Interviewer: The target is 50S ribosomal protein L38e from a Candidatus Bathyarchaeota archaeon: MLLVSGTCKITRTYYLAPVQMRRLEIYGMPKQVFDTEEFLALAEDAISCIIKKNDGQTKLKLRTNRYLYTIVMDSAEAKTVLGKIQCPTEEI

The starting binder is a nanobody: DVQLQESGGGLVQAGGSLRLSCAASGSILSMYLVGWWRQAPGKEREFVARIRGGTTTRLADSVKGRFTISIDSAENTLALQMNRLKPEDTAVYYCFANSDDQYWGQGTQVTVSS

Modelled complex:
């Protein structure tokens, strides 16, 4: 079974849904991750990681060939996770 | 603060070999991740190879069987042996380390002519 992001976007076959999902281009299809071990596994294939810090919390965004993944965690935990990231990081 | 310095780049004919080296101001063996990324003109930087925990290697699919990554503990250098080079391997190659922070070298140009 093919997993379609968020549902088989309706008539996936050849209309508007195919345009949006055509190449599974990652912009516009973010996936939230809650488990840090899952996030680190995804990071093995990431092109880049964006770091955004807010009031003791840090949001990390992994850009991969397929999806943009996001995770939010305490900034202390984020420092530990970032030490295990192999892709370029950029803080905004 | 870790400083990384690449060397060994240059011009080589397709099918040839080059060996890149990366010298570090701190102990390479103490770094959790060390590796190589590359960037061709007009393209995003792409992963080439890395060593995790001094022992666990991974190479990009596009270079498997042709490139080898290693640590020379005596010289405190990270090396990338590049064999059977192709024009597609033409890029600036960057040394990378992650420990308490992420560190990048200035890059070394590799040009593979057909």
């Amino acid at each position: 079974m093919l997993l379609v992001s968020g549902t088989c976007k309706i008539t996936r076959t050849y209309y508007l849904a195919p345009v949006q999902m055509r190449r599974l281009e990652i912009y516009g299809m973010p996936k939230q991750v809650f488990d840090t071990e899952e996030f680190l596994a995804l990071a093995e294939d990431a092109i880049s990681c964006i770091i955004k810090k807010n009031d003791g919390q840090t949001k990390l965004k992994l850009r991969t060939n397929r999806y943009l993944y996001t995770i939010v965690m305490d900034s202390a935990e984020a420092k530990t996770v970032l030490g295990k990231i192999q892709c370029p990081t950029e803080e905004i | 603060d870790v400083q990384l310095q690449e060397s060994g780049g240059g011009l080589v004919q397709a099918g040839g070999s080059l060996r890149l080296s990366c010298a570090a101001s701190g102990s390479i063996l103490s770094m959790y991740l060390v590796g190589w990324w590359r960037q061709a003109p007009g393209k995003e930087r792409e992963f080439v190879a890395r060593i995790r925990g001094g022992t666990t290697t991974r190479l990009a699919d596009s270079v498997k069987g042709r490139f080898t990554i290693s640590i020379d503990s005596a010289e405190n250098t990270l090396a990338l042996q590049m064999n059977r080079l192709k024009p597609e391997d033409t890029a600036v190659y960057y040394c990378f380390a992650n420990s308490d922070d992420q560190y990048w070298g200035q890059g070394t140009q590799v040009t593979v002519s057909s």

Where do they meet?

Designer: The site spans target residues E44 to I47, R63, and L82 to T89, which run from a helix through a loop into a strand. The binder's CDR2 arginines face the acidic target residues E44 and D45, while CDR1, CDR3 and the framework gather around target Q86 and its neighbours. Numbering is sequential along each chain, not by an antibody scheme. Every structure and binding effect here is computed, not measured.

Interviewer: The starting design is the current lead. What do R50->K and R58->S do to it?

Designer: The variant comes out far behind in the prediction. Binder R50 normally forms a salt bridge with target E44 and a hydrogen bond with Q86, while binder R58 pairs with target E44 and D45. The variant cannot be placed reliably, so its contacts are unknown. Lysine has fewer hydrogen-bond donors and serine is short and uncharged, so either could be responsible.

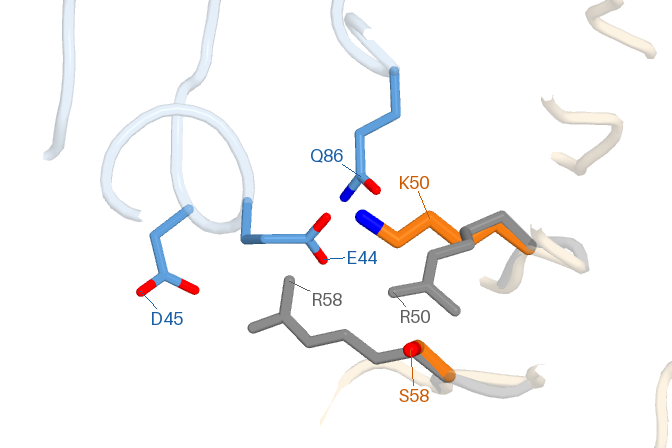
R50->K and R58->S are laid onto the earlier pose, with old side chains gray, new ones orange, and target E44, D45 and Q86 blue. Dashes in these pictures mark polar contacts in a single prediction; the text goes by what most predictions agree on, which may be fewer bonds.

Interviewer: What about S30->E with S99->E?

Designer: That pair comes out behind in the prediction. Binder position 30 has no lasting contact either way, and position 99 loses its faint touch on target G83. Elsewhere, binder F47 gains contact with target Q86, and binder W37 loses target I47. These changes do not clearly explain the result.

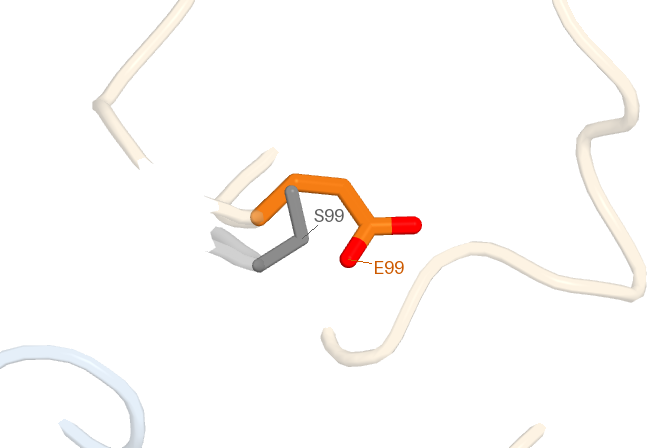
S99->E is shown, with no target residue near enough to draw.

Interviewer: And L33->N with S99->L?

Designer: In the prediction, this comes out far behind. Binder L33 lies against target K84, I85 and Q86, whereas S99 only grazes the target. No dependable arrangement emerges for the variant. A polar asparagine may spoil the leucine's packing, but this trial cannot separate the mutations.

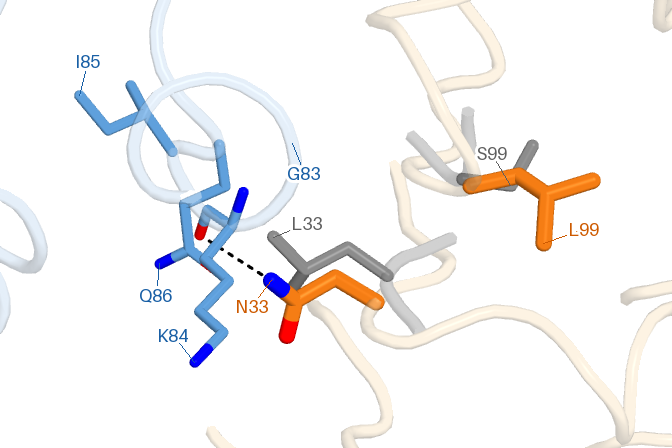
L33->N and S99->L appear with target G83, K84, I85 and Q86.

Interviewer: How do R50->I and F96->Y fare?

Designer: They come out far behind the current lead in the prediction. Binder R50 and F96 both meet target Q86 beforehand, and the docking afterwards is uncertain. Isoleucine cannot form the arginine's salt bridge, and tyrosine adds a hydroxyl to a packed ring. Either might be costly.

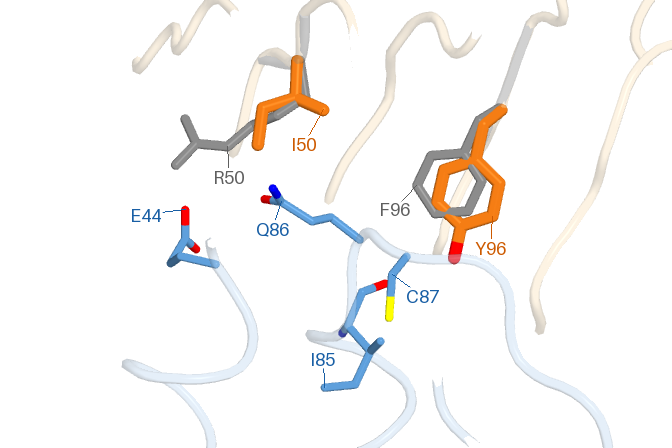
R50->I and F96->Y are overlaid on the earlier pose beside target E44, I85, Q86 and C87.

Interviewer: What happens with L33->Y and R58->L?

Designer: The prediction has them coming out far behind, with no trustworthy placement on the target. Tyrosine may fit poorly where leucine meets target K84 to Q86. At binder position 58, leucine offers no charge to target E44 and D45, which could matter just as much.

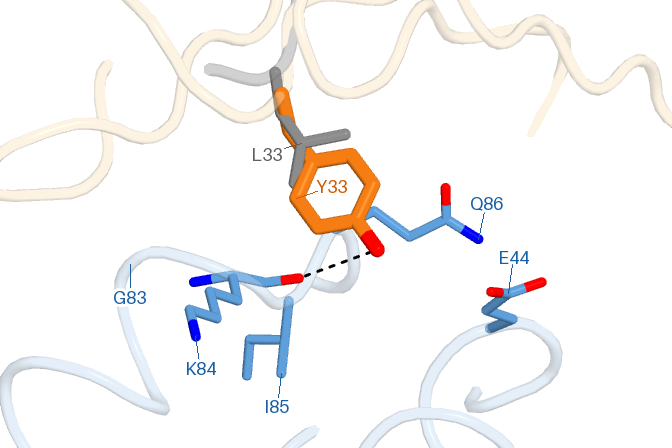
L33->Y is drawn with target E44, G83, K84, I85 and Q86.

Interviewer: And R50->L together with S99->Y?

Designer: This variant also comes out far behind in the prediction, and how it sits is unresolved. Leucine cannot reproduce the arginine's polar links to target E44 and Q86. Tyrosine adds bulk near target G83, so the cause remains ambiguous.

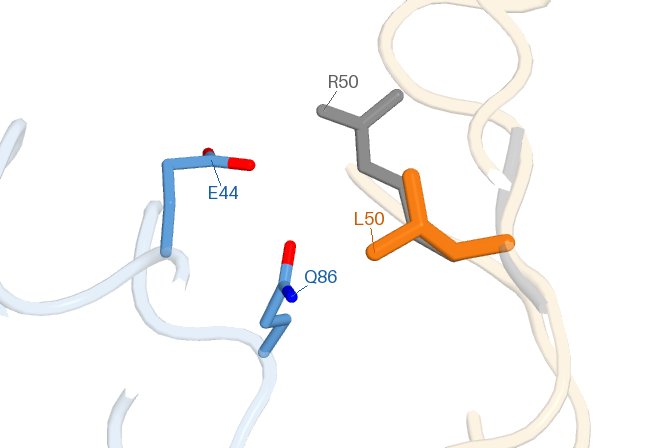
R50->L is laid onto the earlier pose next to target E44 and Q86.

Interviewer: What does L33->S do alone?

Designer: By itself it comes out far behind in the prediction. Where leucine rests on target K84, I85 and Q86, the serine variant has no well-defined docking. This isolates binder position 33 and suggests that it needs more nonpolar surface than serine provides.

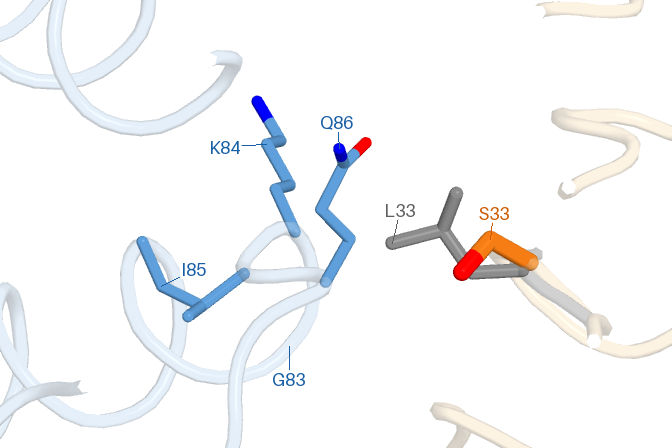
L33->S is overlaid on the earlier pose with target G83, K84, I85 and Q86.

Interviewer: How about L33->F with R50->T?

Designer: Together they come out behind in the prediction, though less severely. Binder F33 keeps the leucine's partners, and T50 hydrogen-bonds to target Q86 and rests against it. However, target E44 loses its salt bridges to binder positions 50, 52 and 58, and binder W37 loses target I47. Phenylalanine may be tolerable, with lost charge pairing causing the decline, but that is an inference.

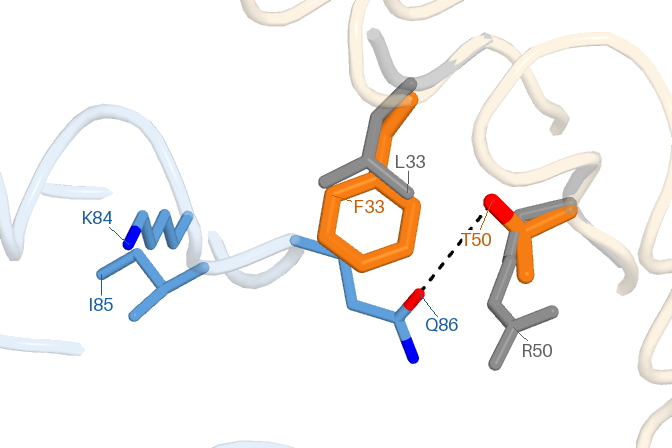
L33->F and R50->T appear with target K84, I85 and Q86, the old binder laid onto the new pose.

Interviewer: What comes of G53->R and D100->G?

Designer: They come out ahead in the prediction, and both carry forward into the current lead. Binder position 53 has no stable contact before or after, while G100 newly brushes target G83. Contacts explain little here. Both mutations make the binder more positive, which might suit the site's acidic patch, but neither can be credited alone.

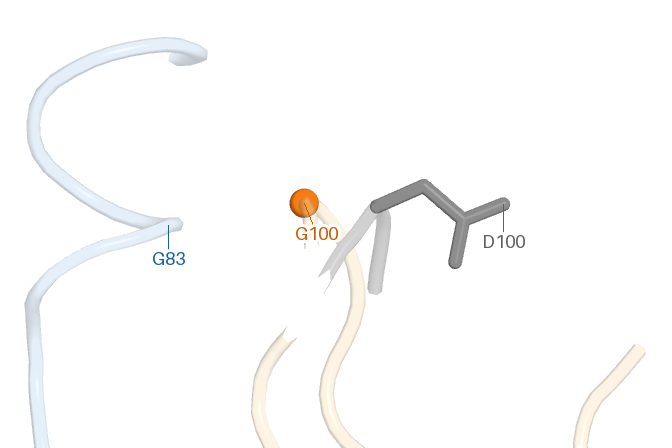
D100->G is shown beside target G83.

Interviewer: What does T55->G do on that background?

Designer: It comes out ahead in the prediction and joins the current lead. Neither residue makes steady contact with the target, but other contacts rearrange. Binder R52 gains a hydrogen bond to the backbone of target K84, binder Y32 moves from target K84 to G83, and binder L33 loses target I85. Glycine allows backbone angles that threonine disfavors, so it may let CDR2 settle differently.

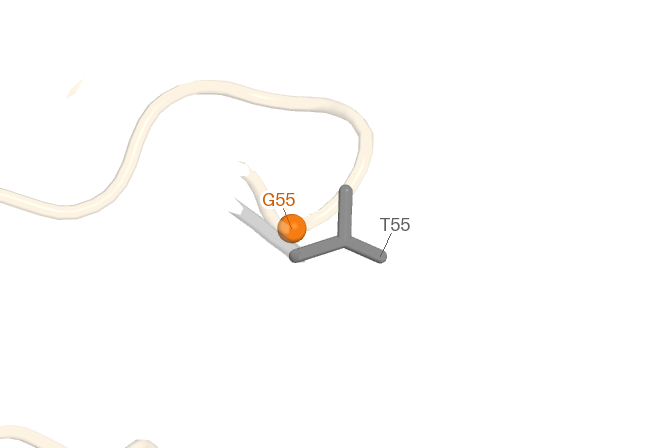
T55->G is shown, with no target residue close enough to include.

Interviewer: And Y32->S with R52->H?

Designer: Against the current lead, they come out far behind in the prediction. Binder S32 only skims target G83, where tyrosine packs. Binder H52 grazes target K84, lacking the arginine's backbone hydrogen bond there and its salt bridge to target E44. Lost reach, lost charge or both probably matter.

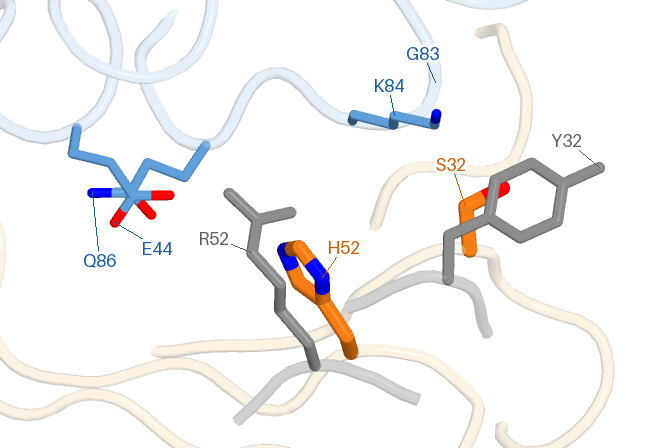
R52->H and Y32->S appear with target E44, G83, K84 and Q86.

Interviewer: Where do Y32->L and R50->M land?

Designer: They come out far behind in the prediction. Binder L32 still lies against target G83, but M50 hardly reaches target Q86 and cannot pair with target E44. Binder R52 loses its salt bridge too, while the binder's own E44 gains contact with target I47. Disrupted charge pairing seems the likelier cause, though it is not isolated.

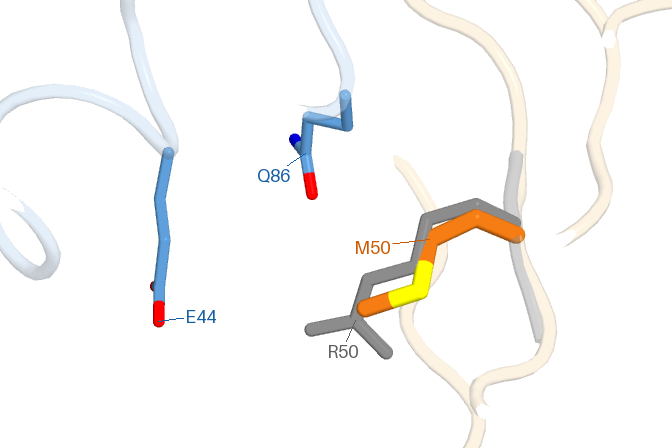
R50->M is drawn with target E44 and Q86.

Interviewer: What about L33->G and F96->R?

Designer: In the prediction this pair comes out far behind, without a reliable binding arrangement. Glycine removes the side chain that meets target K84 and Q86, and arginine puts a charge where an aromatic ring meets Q86. Both could undermine packing around that loop.

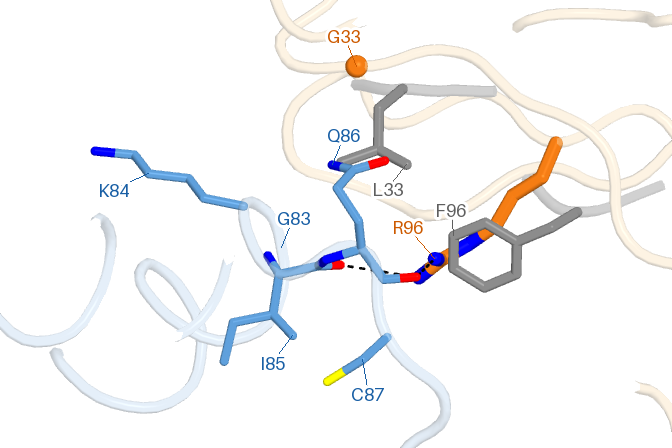
F96->R and L33->G appear with target G83, K84, I85, Q86 and C87.

Interviewer: How does T56->D compare?

Designer: It comes out about level in the prediction and is not kept. Neither side chain holds a contact with the target, which fits a binder position with little direct role.

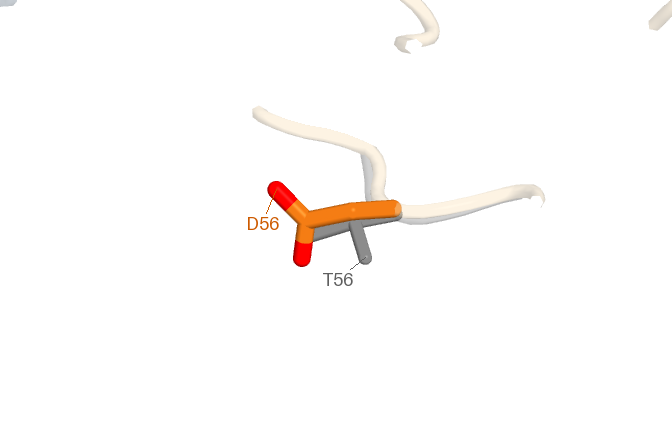
T56->D is shown, with no target residue within drawing range.

Interviewer: And Y32->F with R58->V?

Designer: That combination comes out far behind in the prediction. Binder F32 preserves the packing on target G83. Binder R58 leans on target E44 and forms salt bridges with it and D45, whereas valine makes no sustained contact. This points toward the lost arginine, without excluding a role for the tyrosine's hydroxyl.

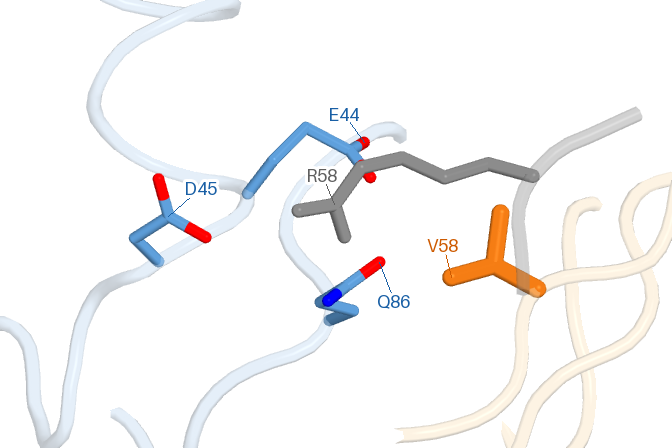
R58->V is drawn with target E44, D45 and Q86.

Interviewer: What does N98->K do?

Designer: This single mutation comes out far behind in the prediction. Binder N98 nestles against target G83 and hydrogen-bonds to the backbone of L82, G83 and I85. Lysine instead lies against target Q86, and the binder shifts. Binder Y32 loses target G83, binder L33 loses target K84, and binder W37 loses its hydrogen bond to the target's Q86 backbone. New packing of binder R58 on target D45 and binder F96 on target P88 does not compensate. A compact amide seems to fit this helix end in a way that a long lysine cannot.

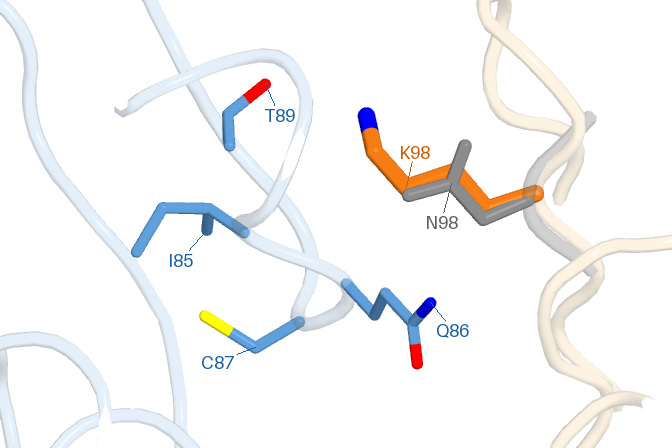
N98->K appears with target I85, Q86, C87 and T89, the old binder laid onto the new pose.

Interviewer: Which design is best overall?

Designer: The one carrying G53->R, T55->G and D100->G. It comes out far ahead of the start in the prediction, with a confidently modelled interface: DVQLQESGGGLVQAGGSLRLSCAASGSILSMYLVGWWRQAPGKEREFVARIRRGGTTRLADSVKGRFTISIDSAENTLALQMNRLKPEDTAVYYCFANSGDQYWGQGTQVTVSS

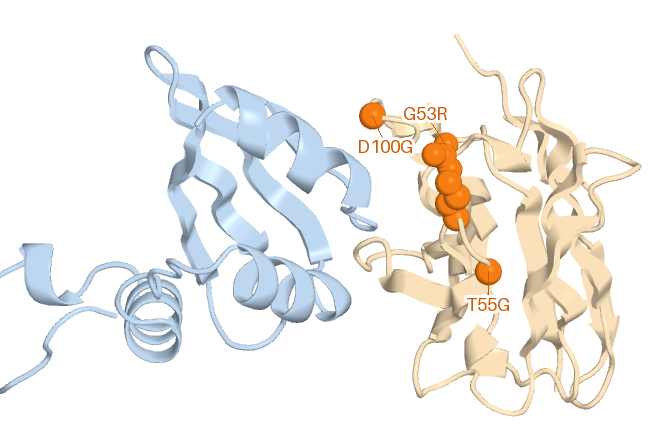
The whole final complex shows the target in pale blue, the binder in pale orange, and side chains that differ from the start as orange spheres.

Interviewer: So what does this target want from a binder?

Designer: The predictions favor arginines at binder positions 50, 52 and 58, facing the acidic patch of target E44 and D45. Every variant replacing one falls behind, although each also carries another mutation. Single mutations give firmer support to a nonpolar leucine at binder position 33, against target K84 and Q86, and an asparagine at 98, bonding to the target's backbone.

The favored design also keeps aromatic Y32 and F96 against target G83 and Q86, respectively. Binder W37, F47, Q102 and W104 line target Q86 to T89, and binder E44 pairs with target R63, though no trial varies these.

The predicted gains come from peripheral binder positions: glycine at 55, and arginine at 53 together with glycine at 100. The predictions favor adjusting those edges while avoiding a small polar residue at 33, lysine at 98, or loss of the arginines that reach the acidic patch.